Editing a nanobody against a FimD/PapC C-terminal domain-containing protein

Target, a FimD/PapC C-terminal domain-containing protein from Morganellaceae: MKKGYKLLITLKTPDNKEIPLGAKATMGGDTEYLVSNFNTLYFIADKEKGDIRVTWKQDGNMQQCIIRYDITGTLPTNGIYITKLNCQREI

Starting nanobody, numbered sequentially like the target: QVQLVESGGGLVQAGGSLRLSCAASGITDSIPSAGWYRQAPGKERELVAGIYLIAGETYYADSVKGRFTISRDNAKNTVYLQMNSLKPEDTAVYYCAAVTLRGVVSDYWGQGTQVTVSS

Modelled complex:
């Protein structure tokens, strides 16, 4: 049985603003994960690298940013890949 | 279940200092992050300071940088917020929060402690 890659991500934004609690993170499949307090995201991915889309609503408008991760060749801590990644806005 | 209890709030003059404490009970080995939010009347709750326990890195809102310091005492499962050079705009209810990971991510909140800064 193939297991997913357990990612524990600290999200950074260019303007140092918090991503709202409950922002949704996905890689385009049916599975969504929620951003927790302190820009903490736990995400189980099927691939060692990829793009995660984070979306939330602000003042009625949809906002998003993209996380690009690559854990190729890295070692997990107790089965979890711990990393800090920029979440970049796309236009 | 994890419970968070804040202490150290109160009334202080502008320019003064307070130290908030957040004691955790219900011990977990997987607390990836903890820290402080605040909420002033009529405003949304905002992140003030955080500490990422595995990486040891700290985060501060721009409005408190240089004035507030977050720290921890792992032996006591306690997170502290040292607040110096307090301003009236720092008046808010301060909430301790923690993120745990045990198969799933869970967010915990304390009850809040009032900080009032008079001019």

All structures and binding effects described here are computed, and none has been measured.

Round 1. The nanobody edits Y59R and A97N make predicted binding much weaker than at the start. Y59 in CDR2 originally lies against target N16 and hydrogen-bonds to its backbone, while A97 in CDR3 touches target F38. The variant cannot be placed reliably, but polar asparagine may suit that aromatic ring poorly. The starting design remains the running best.

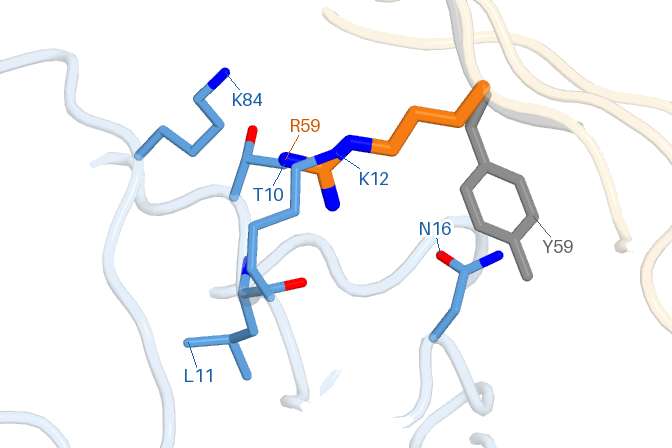
Y59R overlaid on the earlier pose near target K12 and N16, with the old side chain gray, the new one orange and target residues blue. Throughout, dashed lines are the polar contacts of just the one model drawn; the text counts only contacts that most of the models share.

Round 2. With A34V and V105L, predicted binding is essentially unchanged. CDR1 position 34 only grazes target F38 with either side chain. In CDR3, V105 touches target Y42, and the longer leucine also reaches S36, T40 and L41. This broader contact brings no net gain here, and neither edit is kept.

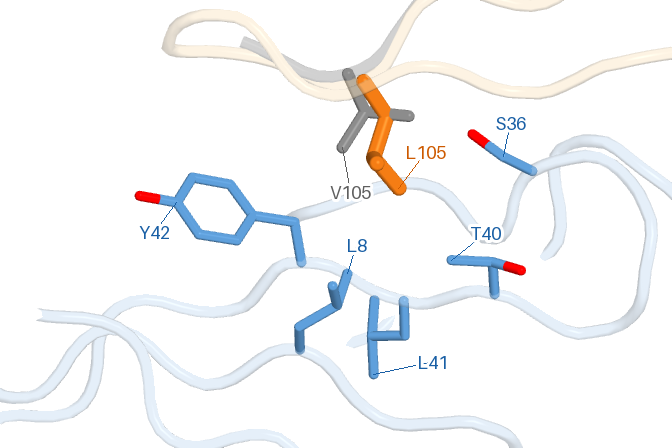
V105L beside target S36, T40, L41 and Y42.

Round 3. A variant carrying G35W, V99L and D107W is predicted to bind far worse. In the running best, G35 skims target F38, V99 rests on target S36, N37, F38 and T40, and D107 hydrogen-bonds to S36 and N37. No dependable pose emerges. All these replacements add bulk, and tryptophan lacks aspartate's hydrogen-bond acceptors, so crowding and lost bonds are both plausible causes.

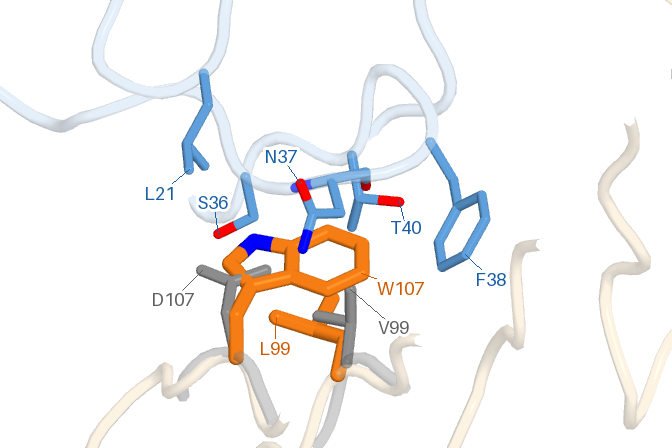
D107W and V99L overlaid on the earlier pose near target S36, N37 and F38.

Round 4. Combining A55L with V105L gives a design expected to be a much stronger binder. A55 in CDR2 has no lasting contact, whereas leucine reaches the hydrophobic target I82. L105 again spreads across target S36, T40, L41 and Y42. The contrast with round 2 suggests that L55 helps, although A34V could have masked a benefit of L105 there. Both edits enter the running best.

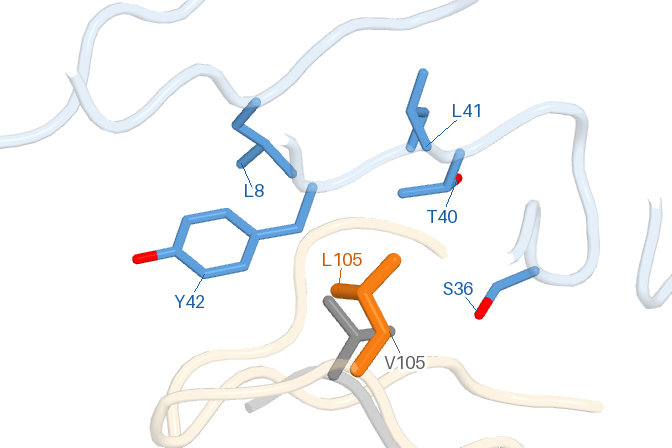
V105L with target L8, S36, T40, L41 and Y42.

Round 5. After S33A, L55F and L105N, the design is far inferior by the score. The edits remove the hydrogen bond from CDR1 S33 to target T40, enlarge the residue beside target I82, and put a polar amide where leucine covers target L41 and Y42. Lost hydrophobic packing at 105 may matter, but the new pose is too uncertain to tell.

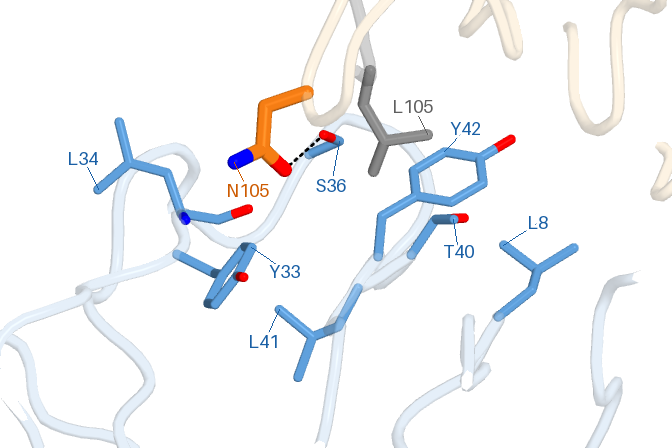
L105N near target S36, T40, L41 and Y42.

Round 6. Predicted binding is much weaker with A34I and Y52R. Y52 in CDR2 ordinarily lies against target T10 and F38 and hydrogen-bonds to the F38 backbone, while A34 is peripheral. The variant finds no convincing placement. A long, charged arginine may fit this uncharged patch badly, or isoleucine may disturb CDR1.

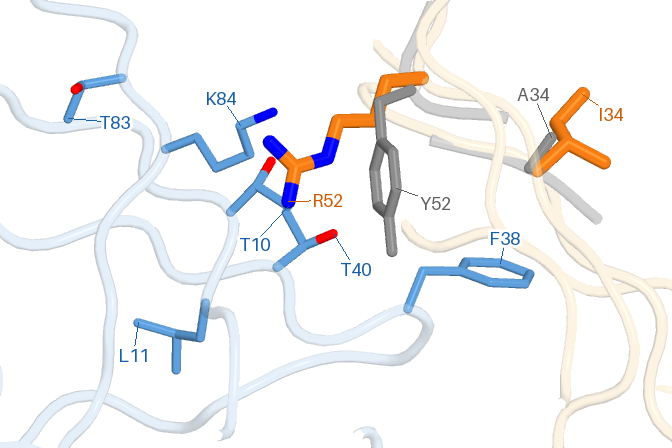
Y52R and A34I overlaid on the earlier pose near target T10, F38 and T40.

Round 7. The CDR1 pair P32V and S33A is predicted to bind better and joins the running best. Valine keeps proline's contact with target L8. Alanine still touches target F38 but gives up the hydrogen bond to T40, which therefore appears dispensable. Nanobody L101 now meets target L8, and D107 settles against target N37, suggesting a subtly better fit across the loops.

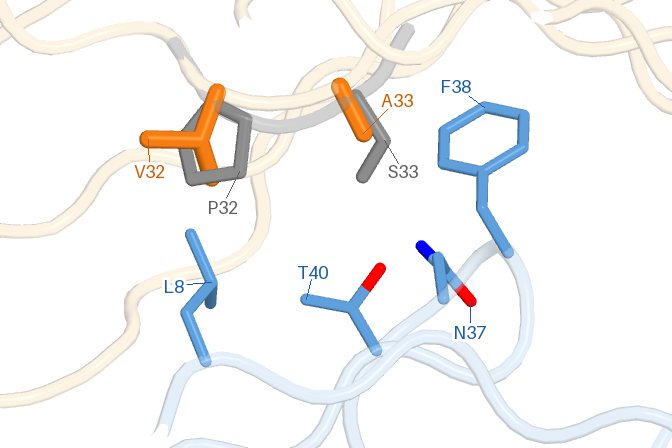
S33A and P32V beside target L8, F38 and T40.

Round 8. Introducing V32W and A33F yields what is expected to be a far weaker binder. W32 adds target I80 to its L8 contact, and F33 adds target T40 to F38. Nanobody Y52, however, gains target I82 while losing T10 and its bond to the F38 backbone, and framework L47 leaves target E18. The large rings seem to displace their neighbors.

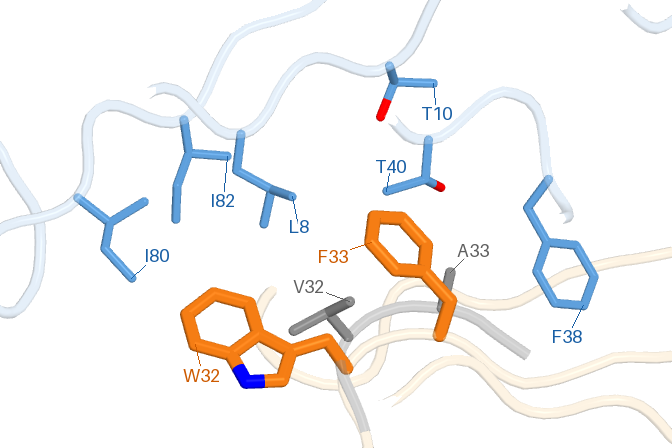
A33F and V32W among target L8, F38, T40 and I80.

Round 9. G35Y together with L105W is predicted to bind much worse. Glycine leaves little bulk beside target F38, and leucine already covers target S36, T40, L41 and Y42. Large aromatic side chains may overfill either space, though there is no trustworthy pose to confirm this.

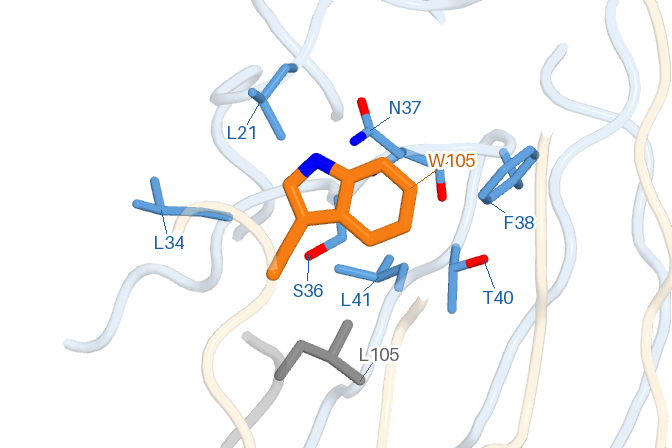
L105W overlaid on the earlier pose near target L34, S36, T40 and L41.

Round 10. The edits L105E and D107E leave the design greatly inferior by the score. The first puts a charge where leucine meets target L41 and Y42. The second keeps its charge but lengthens the side chain bonded to target S36 and N37. With the pose unresolved, the cost of burying an acid and altered hydrogen-bond geometry are both possible explanations.

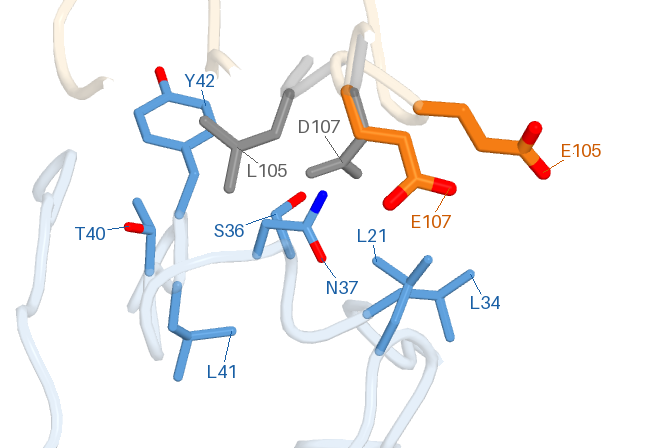
L105E and D107E overlaid on the earlier pose near target S36, N37, L41 and Y42.

Round 11. With Y59S, L101E and L105F, predicted binding is far weaker. Serine is probably too short to replace Y59 at target N16. Glutamate brings charge to where CDR3 L101 touches target L8 and Y42, and phenylalanine is bulkier than L105. The variant has no reliable pose, so these effects cannot be separated.

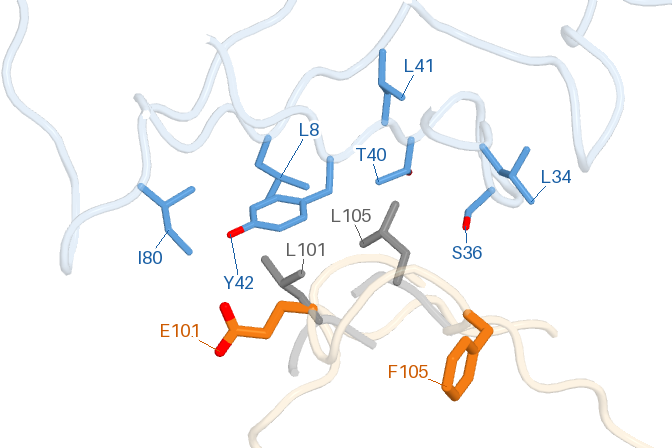
L105F and L101E overlaid on the earlier pose near target L8, L41 and Y42.

Round 12. A design with A97G and G103M is expected to be a much weaker binder. Without alanine's methyl group, position 97 only brushes target F38, and position 103 remains marginal to target Y42. Such small contact changes do not fully explain the drop. Removing one glycine and adding another may also alter the shape of CDR3.

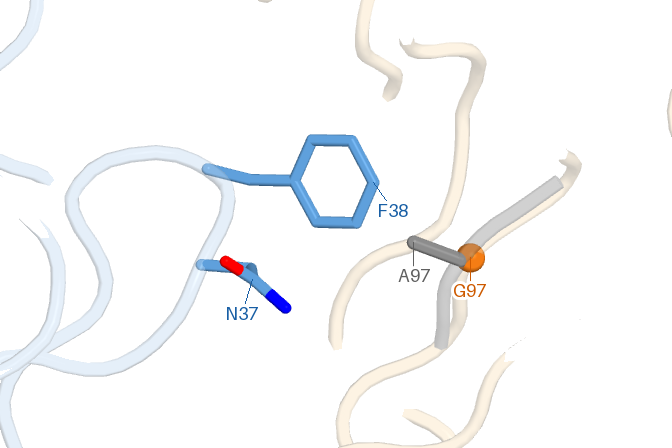
A97G beside target N37 and F38.

Round 13. The combination G35F, I54V and L101W is predicted to bind far worse. It adds a ring near target F38, shortens the CDR2 residue on target I82, and enlarges the leucine against target L8 and Y42. The binding arrangement is uncertain, but as in rounds 3 and 9, an aromatic residue at 35 may lack room.

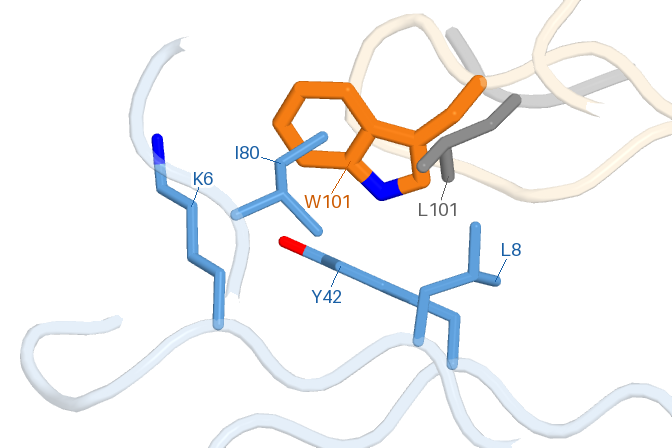
L101W near target L8, Y42 and I80.

Round 14. Y52F and L55S leave the design about level by the score. F52 retains tyrosine's packing on target T10 and F38 without the backbone hydrogen bond. S55 loses hold of target I82, and nanobody L101 slips off target L8. Neither that bond nor L55 appears essential here, which tempers the reading of round 4, although opposing effects could cancel. The edits are not carried forward.

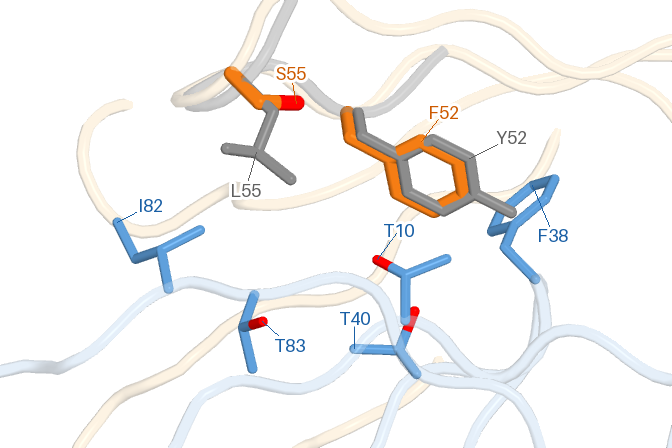
Y52F and L55S near target T10, F38 and I82.

Round 15. Predicted binding is stronger with the CDR2 edits Y52N, I54P and G56R. N52 trades tyrosine's packing and backbone bond for a hydrogen bond to target T10, a fitting partner for a small amide. P54 keeps isoleucine's contact with target I82 and may stiffen the loop. R56, like glycine, makes no persistent contact. Their individual contributions are unknown, and all pass into the running best.

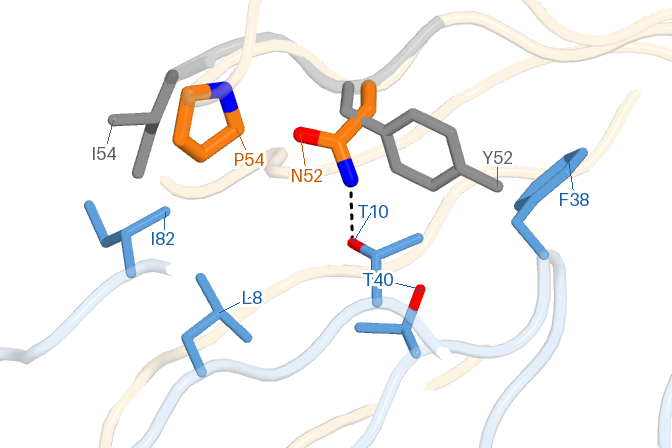
Y52N and I54P near target T10, F38 and I82.

Round 16. The variant with G35T, A98Y and L101F is markedly inferior by the score. T35 now presses on target F38, as does nanobody Y59, while Y98 loses alanine's faint contact with it. F101 keeps target Y42 but exchanges L8 for I80. Framework Y37 loses its hydrogen bond to target N37 and its packing on F38, and L47 leaves target E18. Added bulk at 35 may be pushing the framework away.

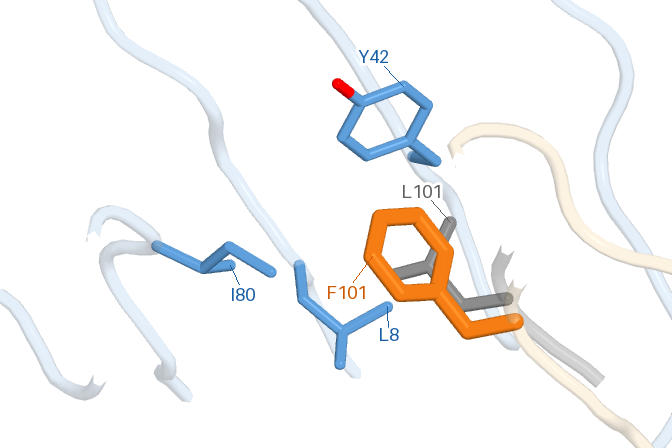
L101F among target L8, Y42 and I80.

Round 17. L101Y with D107E is predicted to bind much worse. Y101 hydrogen-bonds to target Y42 and reaches I80 but leaves L8. E107 holds target S36 yet loses all of aspartate's contacts with N37, and nanobody L105 parts from S36. The new bond apparently cannot offset these losses, and the running best stands.

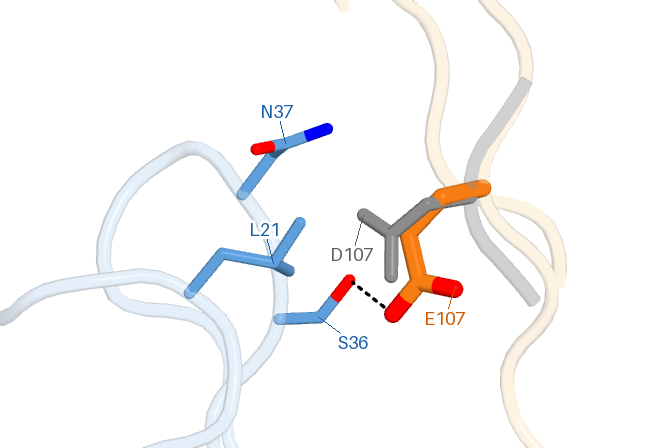
D107E beside target L21, S36 and N37.

The overall best is the design from round 15, which carries P32V, S33A, Y52N, I54P, A55L, G56R and V105L. It has a confidently modelled interface and is predicted to bind far better than the start.

Final nanobody: QVQLVESGGGLVQAGGSLRLSCAASGITDSIVAAGWYRQAPGKERELVAGINLPLRETYYADSVKGRFTISRDNAKNTVYLQMNSLKPEDTAVYYCAAVTLRGVLSDYWGQGTQVTVSS

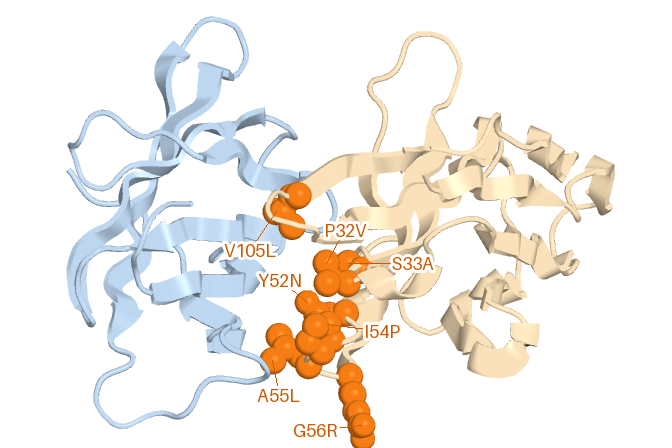
The final complex, with the target pale blue, the nanobody pale orange and side chains that differ from the start shown as orange spheres.

The predictions favor a close fit around target S36, N37 and F38. Nanobody A33, A97 and V99 surround F38 with compact nonpolar side chains, joined by framework Y37 and L47, with glycine at 35 leaving room. Aspartate at 107 has the length to hydrogen-bond to both S36 and N37. Y37 adds bonds to target E18, N37 and the F38 backbone, and W109 rests on N37.

Around this center, the predictions favor moderate hydrophobic residues: V32 and L101 on target L8, L101 and L105 on Y42, and P54 and L55 on I82, though L55 may be replaceable. Polar groups complete the interface, with nanobody N52 bonding to target T10, Y59 and D62 to N16, and E57 forming a salt bridge with K84.

The predictions disfavor aromatic bulk at nanobody positions 32, 33, 35, 101 and 105, acidic residues at 101 and 105, and replacement of A97, Y59 or D107. These edits are all tested in combinations, so each warning is an inference. Extra contacts do not appear worthwhile when they displace existing ones around target N37 and F38.